Reading an antibody interface on an Mth938-like protein

Our target is an Mth938-like domain-containing protein from Xanthomonadaceae. The site is a helical stretch near the end of the sequence, together with neighboring strands and loops, and the binder is an antibody Fv.

Target sequence: MQLTEHRNERQFFLRNADAQSVTVIDRTLRRSLVVSATRIVEDFPAQRPDQIDPAAIESILALEPEVVLLGTGVRAVFPPQSVLAQFLKCGIGLETMDNAAAARTFNVLIGEGRQAVAVFLLSS

Starting heavy and light chains: VH: EVQLVESGGGLVQPGGSLRLSCAASGFTYFSVWQHWVRQATGKGLEWVSGILLRSNPKYPDSVKGRFTISRENAKNSLYLQMNSLRAGDTAVYYCARVFVNEGPVDGYTYVWGQGTTVTVSS VL: DIQMTQSPSTLSASVGDRVTITCRASQSISNKLAWYQQKPGKAPKLLIYKASTLQSGVPSRFSGSGSGTEFTLTISSLQPDDFATYYCKQNKGLDTFGQGTKVEIK

Co-folded model of the target and the binder:
């Protein structure tokens, strides 16, 4: 996993997301990623919800989310109960949706000043 | 052109219960941020409950344990179940919701309803 | 809970005046503050969020500033439509409103 921060303090805005890619401002990323208002974790090690292990969850929680959006490609694919339980223990909502919905929801929440973190699972 | 219509207000005795509803029309997509705000006559606004996305309901101490916020996505509706009502709960209750639009990212729609009146009196 | 204190409670002003309303938080809320306008018998209307970002469709005479514990709503040249009550709201913790500032015609 690789963390990237914007130096110029401009908030990330997602222009597009589908099952194969996410476009953040002017970069198109084709491997799974985690994004907050100011940070990107590239090369997130899961492509499907069942591959999200405790270390991956810790990397998401390190971004200090109020809520986590889980984009699972072209449709919502709910994660295993073990993943849900980990977020529940921390008191953090985990919301599963398709990647396009996650991108739109992220943009709205960030625009409202909420501490949203979006996870995009990509199948490239 | 999202519209919110609150209903379920009325006159109720102390200790009674009411269920408020907030129905939305004009969108085919889900709401991402929803809450109830009340205002007693001649007083300021008081946030009463909120729910971010589908889960994680929040309540201030003044209503915790007595009020329950919920949503029903199939009906695109938000609810507030109010139990053990007190005179101090008398107010106009507004719902406010943020909806994500379908299609290209162009922002969001933030809407308030017209309010429904709850009166707790013997 | 985070308490929000607005000042003044009531403000008398004339059309064309510069109006300033202050909101203080009981602890730092970063930029997690919104301003609302409410007219009698109507639902509140969002003006500003993230302390300084203008909501779509809100006139540019409205501006917000501040961070941490002190925040200001400014109306650069008061218009007849601006006589209303204004509330700040924080969303760092459980949402709380200030008590309101009524802007009245002088």
């Amino acid at each position: 996993m690789q963390l990237t921060e914007h130096r110029n303090e401009r908030q990330f805005f997602l222009r597009n997301a589908d099952a194969q890619s996410v476009t953040v401002i002017d970069r198109t990323l084709r491997r799974s990623l985690v994004v907050s208002a100011t940070r990107i974790v590239e090369d997130f090690p899961a492509q499907r919800p069942d591959q999200i292990d405790p270390a991956a969850i810790e990397s998401i929680l390190a971004l200090e989310p109020e809520v986590v959006l889980l984009g699972t490609g072209v449709r919502a694919v709910f994660p295993p109960q073990s993943v849900l339980a980990q977020f529940l223990k921390c008191g953090i909502g985990l919301e599963t949706m398709d990647n396009a919905a996650a991108a739109r929801t992220f943009n709205v929440l960030i625009g409202e000043g909420r501490q949203a973190v979006a996870v995009f699972l990509l199948s490239s | 052109e999202v519209q919110l219509v609150e209903s379920g207000g009325g006159l109720v005795q102390p200790g009674g219960s009411l269920r408020l509803s907030c129905a939305a029309s004009g969108f085919t997509y889900f709401s991402v941020w929803q809450h109830w705000v009340r205002q007693a006559t001649g007083k300021g606004l008081e946030w009463v409950s909120g729910i971010l996305l589908r889960s994680n309901p929040k309540y201030p101490d003044s209503v915790k344990g007595r009020f329950t916020i919920s949503r029903e996505n199939a009906k695109n509706s938000l609810y507030l179940q109010m139990n053990s009502l007190r005179a101090g709960d008398t107010a106009v209750y507004y719902c406010a919701r943020v909806f994500v639009n379908e299609g290209p990212v162009d922002g969001y729609t933030y809407v308030w309803g017209q309010g429904t009146t709850v009166t707790v009196s013997s | 809970d985070i308490q929000m204190t607005q000042s003044p409670s009531t403000l008398s002003a004339s059309v064309g005046d510069r109006v300033t309303i202050t909101c203080r938080a009981s602890q730092s809320i970063s930029n997690k503050l919104a301003w609302y306008q409410q007219k009698p018998g109507k639902a509140p209307k969002l003006l500003i969020y993230k302390a300084s970002t203008l909501q779509s469709g809100v006139p540019s005479r409205f501006s917000g500033s501040g961070s941490g514990t002190e925040f200001t709503l400014t109306i650069s040249s008061l218009q007849p439509d601006d006589f209303a009550t204004y509330y700040c709201k924080q969303n760092k913790g459980l949402d709380t409103f200030g008590q309101g500032t009524k802007v009245e015609i002088k």

Numbering runs sequentially along each chain. Antibody residues are marked heavy or light, and all others belong to the target. Every structure and verdict here is a prediction, with no experiment behind it. Each design is built on, and compared with, the best so far, which we call the reference.

We begin with heavy L53H + Y108L. Heavy L53, in CDR-H2, rests against V67 and E95, while heavy Y108, in CDR-H3, lies on V108 and hydrogen-bonds to E112. Honestly, this mutant looks like a big step backward in predicted binding. The model cannot place it reliably. Putting a polar ring beside a valine could be costly, as could removing the tyrosine hydroxyl, and we cannot separate the two.

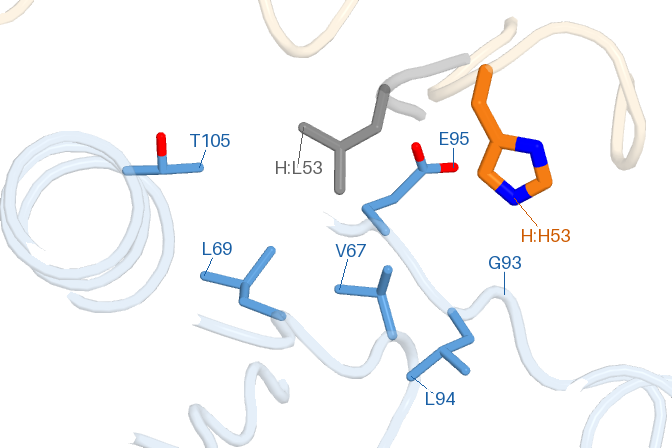
Heavy L53H near V67, E95 and T105, with the old side chain gray, the new one orange and target residues blue. Only one of the repeated predictions is pictured each time, with dashes for its possible hydrogen bonds; the text follows the consensus of the predictions, so the two can differ.

Now take heavy N56Y + V100I. Heavy N56 only grazes E66 and G91, and heavy V100, in CDR-H3, leans on R104. After these mutations, the binder is predicted to hold on about as tightly as the reference. The tyrosine finds no lasting partner. The isoleucine adds V108, but heavy V105 leaves F13, so gain and loss may cancel.

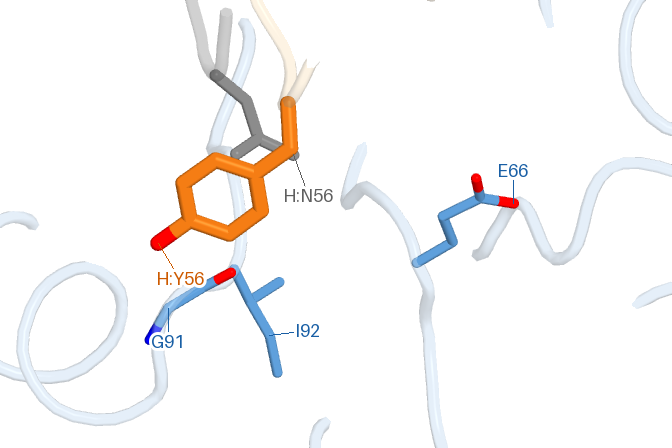
Heavy N56Y with E66, G91 and I92.

In heavy V100Q + V105I, both original valines touch R104, and heavy V105 also meets F13. Modeling suggests that the binder retains its affinity. The glutamine reaches V108 and hydrogen-bonds to the R104 backbone. The isoleucine sits against R15, A103 and R104, its backbone bonding to N107. These positions seem tolerant, but the new contacts bring no clear advantage.

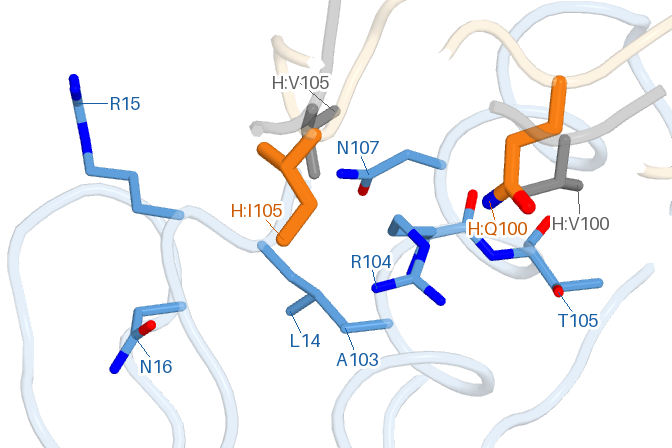
Heavy V100Q + V105I with R15, A103, R104 and N107.

Light L94T alters a CDR-L3 residue that has no stable contact with the target. The change seems to help predicted binding, and this design becomes the reference. The threonine makes no stable contact either, though heavy V100 now reaches V108. A smaller, more polar side chain might let the loops settle differently, but the contacts do not really explain the gain.

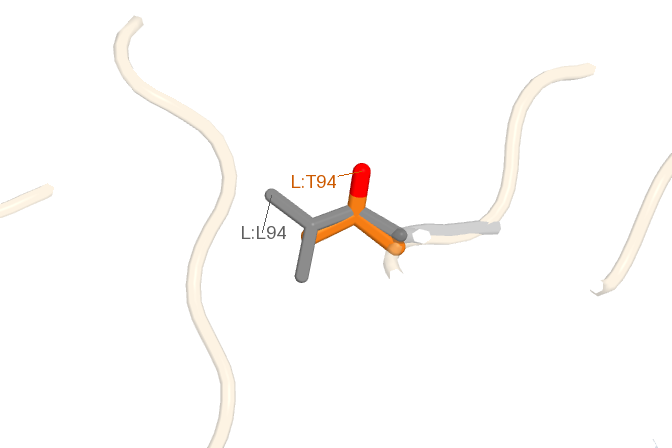
Light L94T, with no target residue near enough to draw.

Heavy E102D + D106Y takes us back to CDR-H3, where heavy E102 brushes R104 and heavy D106 has no regular partner. The pair makes predicted binding weaker. The aspartate still only brushes R104. The tyrosine finds F13, but heavy V105 comes away from R15 and R104. An aromatic contact at the edge may be poor compensation for a disturbed loop.

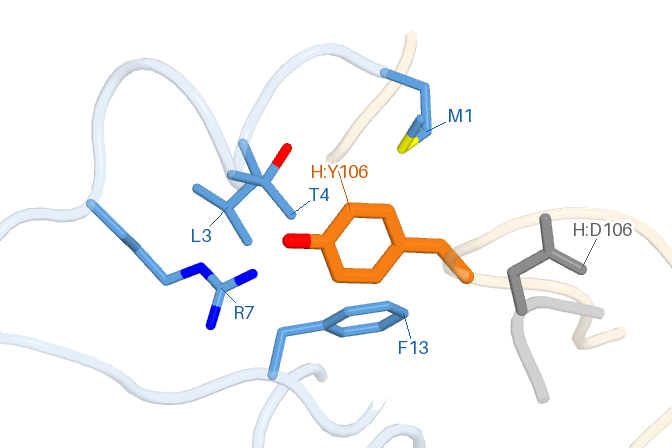
Heavy D106Y with F13 and nearby M1, L3, T4 and R7.

Consider heavy L52Q + light K32R. Heavy L52 nestles among E66, V67, L109 and R114. Light K32, in CDR-L1, touches G113 and hydrogen-bonds to Q11 and the I110 backbone. With these installed, the Fv is expected to prove a far inferior binder. No dependable pose emerges. Burying a polar amide against V67 and L109 is a plausible cause, although this design alone cannot assign blame.

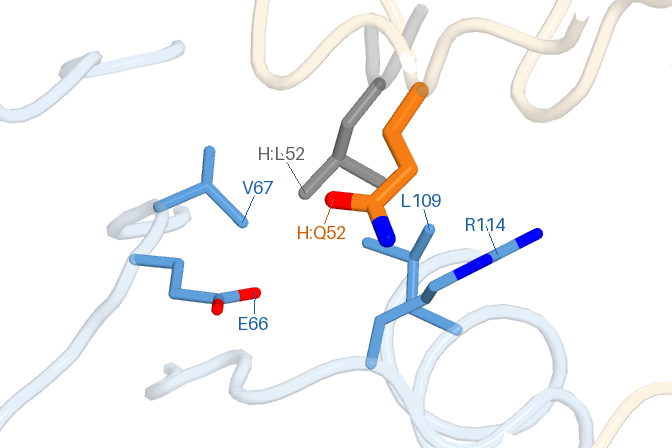
Heavy L52Q with E66, V67, L109 and R114.

Next comes heavy G103I + light N91F. Heavy G103 skims R104. Light N91, in CDR-L3, lies against E112, hydrogen-bonds to that residue's backbone, and uses its own backbone to bond with R114. Honestly, the prediction looks like a major step backward, with no trustworthy placement on the target. Phenylalanine cannot supply the side-chain hydrogen bond, and isoleucine restricts a backbone that glycine left flexible. Either could be responsible.

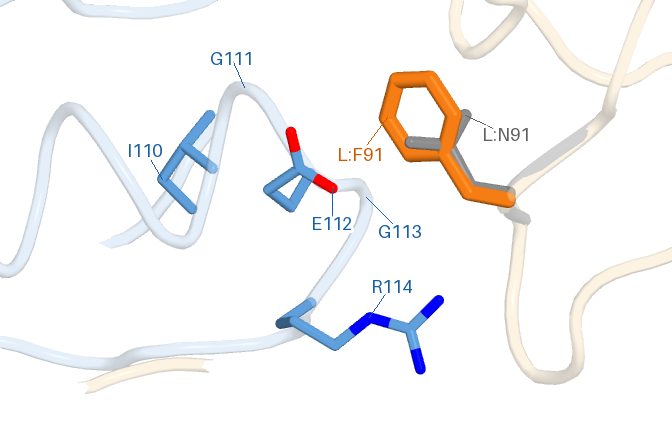
Light N91F beside the target stretch from I110 to R114.

Light K32R + Y49M revisits the lysine that touches Q11, I110 and G113, along with a framework tyrosine that makes no consistent contact. After these mutations, the binder is predicted to hold on much more tightly than the reference, and we carry both forward. The arginine forms a salt bridge with E66 and lies against G113 and R114, despite the latter's like charge. The flexible methionine settles onto E112.

The heavy chain adjusts too. Heavy W33 now hydrogen-bonds to E112, heavy Y29 meets R104 and heavy L53 meets T105, while heavy L52 leaves E66 and L109. The salt bridge is an attractive explanation, but the credit belongs to the pair. Since arginine works here, heavy L52Q becomes the likelier culprit in the earlier combination.

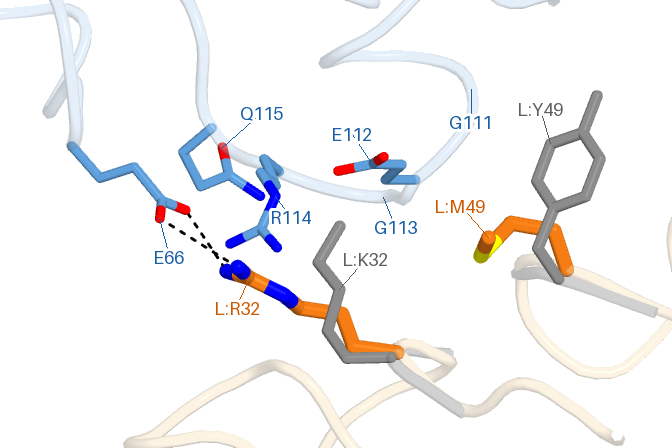
Light K32R + Y49M with E66, E112, G113 and R114.

In heavy F30A + light N91L, the original CDR-H1 phenylalanine rests on A101, and the asparagine bonds to the E112 backbone and touches R114. Modeling suggests a large loss of affinity. The alanine makes no lasting contact. The leucine stays against E112 and R114 but lacks the hydrogen bond to E112. Heavy Y29 and heavy G103 also let go of R104, and a new salt bridge from light D95 to R114 does not rescue the design. Lost packing and lost polar anchoring may both contribute.

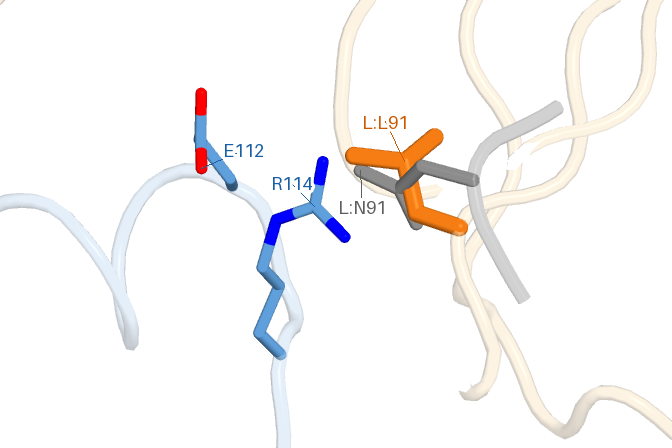
Light N91L with E112 and R114.

With heavy S55T + N56Y, we change a serine that hydrogen-bonds to E95 and an asparagine that just reaches G93 and E95. The change seems to do essentially nothing to predicted binding. Threonine keeps a hydroxyl and still bonds to E95, now through its backbone too. The tyrosine again finds no firm partner, while heavy L53 leaves T105 and light K50 leaves G111. Preserving the hydroxyl may be enough here.

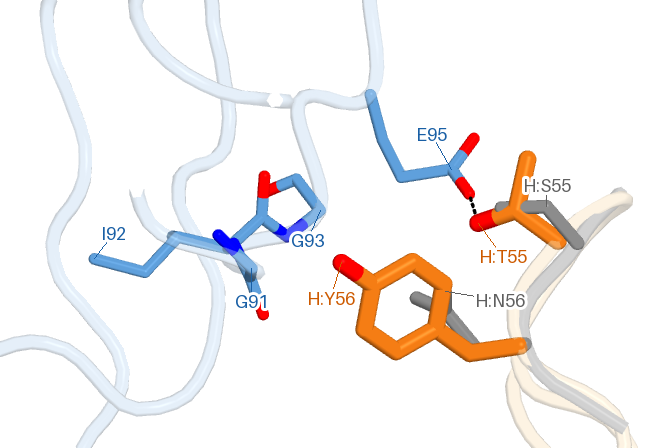
Heavy S55T + N56Y with G91, I92, G93 and E95.

Heavy W33L replaces a CDR-H1 tryptophan that hydrogen-bonds to E112 and lies against R114. It makes predicted binding about the same. The leucine scarcely reaches either residue, and heavy Y29 slips off R104. So a well-connected side chain can be dispensable, perhaps because the light chain also holds E112 and R114.

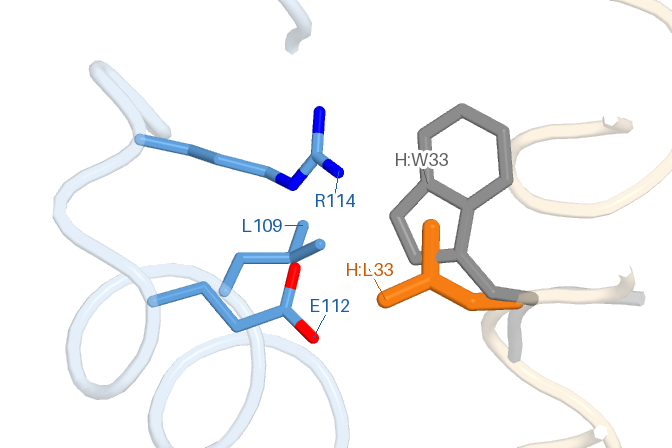
Heavy W33L with L109, E112 and R114.

Now consider heavy L53F + light R32M. The leucine touches E95 and T105, and the arginine pairs with E66 while lying against G113 and R114. With these installed, the Fv is expected to prove an inferior binder. The pose shifts. The phenylalanine spreads over V67, L69, E95 and M97, but the methionine only grazes Q11, G113 and Q115, and heavy S55 loses its bond to E95. Extra hydrophobic packing apparently fails to offset the missing polar interactions, though either mutation could drive the shift.

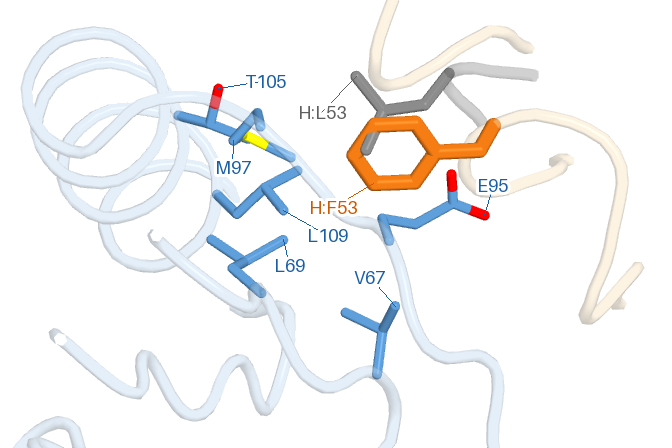
Heavy L53F with V67, L69, E95 and M97.

Light N91H changes, on its own, the asparagine that bonds to the E112 backbone and touches R114. Honestly, this mutant looks like a wash in predicted affinity. Histidine preserves both interactions and adds a backbone bond to R114. Unlike phenylalanine or leucine, its side chain can donate a hydrogen bond. That may be what this position needs, although those hydrophobic replacements each came with another mutation.

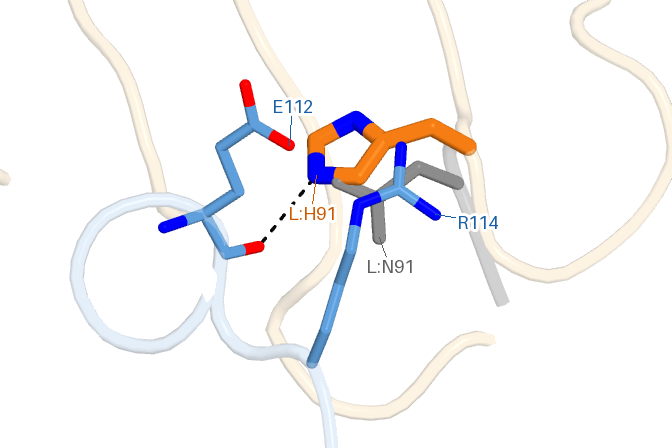
Light N91H with E112 and R114.

Heavy V32L enlarges a CDR-H1 valine seated on the helix at T105, V108 and L109. After this mutation, the binder is predicted to hold on more loosely than the reference. The leucine keeps T105 and V108 but loses L109, and heavy L53 parts from T105. The compact valine probably fits this surface better.

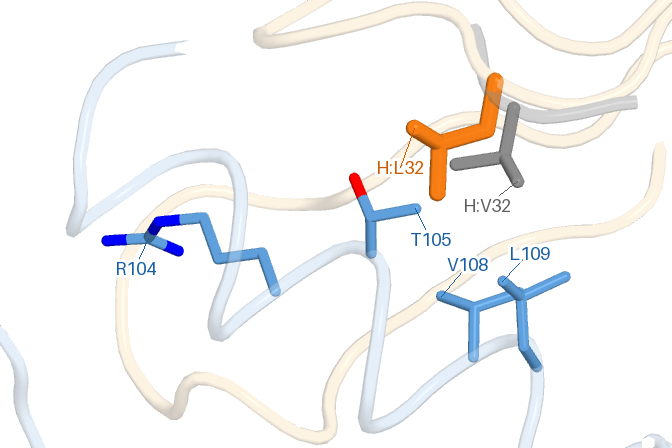
Heavy V32L with R104, T105, V108 and L109.

The best design overall therefore carries light K32R + Y49M + L94T, with the heavy chain unchanged. It is predicted to bind far better than the starting antibody, with a confidently modeled interface.

Final heavy and light chains: VH: EVQLVESGGGLVQPGGSLRLSCAASGFTYFSVWQHWVRQATGKGLEWVSGILLRSNPKYPDSVKGRFTISRENAKNSLYLQMNSLRAGDTAVYYCARVFVNEGPVDGYTYVWGQGTTVTVSS VL: DIQMTQSPSTLSASVGDRVTITCRASQSISNRLAWYQQKPGKAPKLLIMKASTLQSGVPSRFSGSGSGTEFTLTISSLQPDDFATYYCKQNKGTDTFGQGTKVEIK

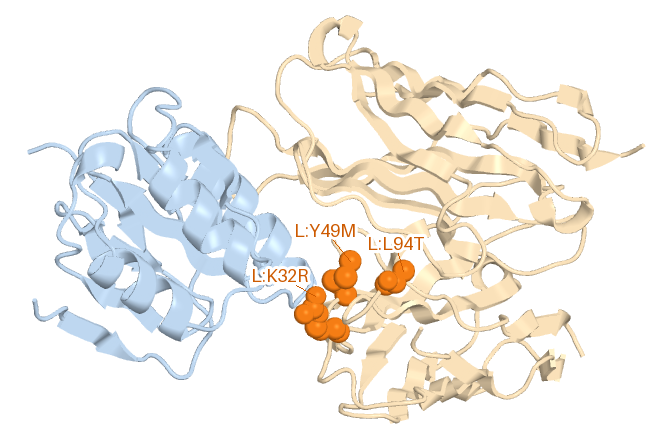
The final complex, with the target pale blue, the binder pale orange and the mutated side chains as orange spheres.

So what does this target want? Along the helix, the predictions favor a compact valine at heavy 32 against T105, V108 and L109, with heavy F30 on A101 and the CDR-H3 backbone bonding to R104. Beside the strands, they favor keeping leucines at heavy 52 and 53 and a hydroxyl at heavy 55 for E95. Around the end of the helix, they favor arginine at light 32 for E66 together with methionine at light 49 against E112, and a hydrogen-bond donor at light 91. Threonine is preferred to leucine at light 94, for unclear reasons.

Heavy 33, 56, 100 and 105 accept the replacements tried without predicted benefit. The models argue against enlarging heavy 32 to leucine. Less certainly, because these mutations came in pairs, they argue against polar residues at heavy 52 or 53, shrinking heavy 30, adding bulk at heavy 103 or 106, and purely hydrophobic side chains at light 32 or 91.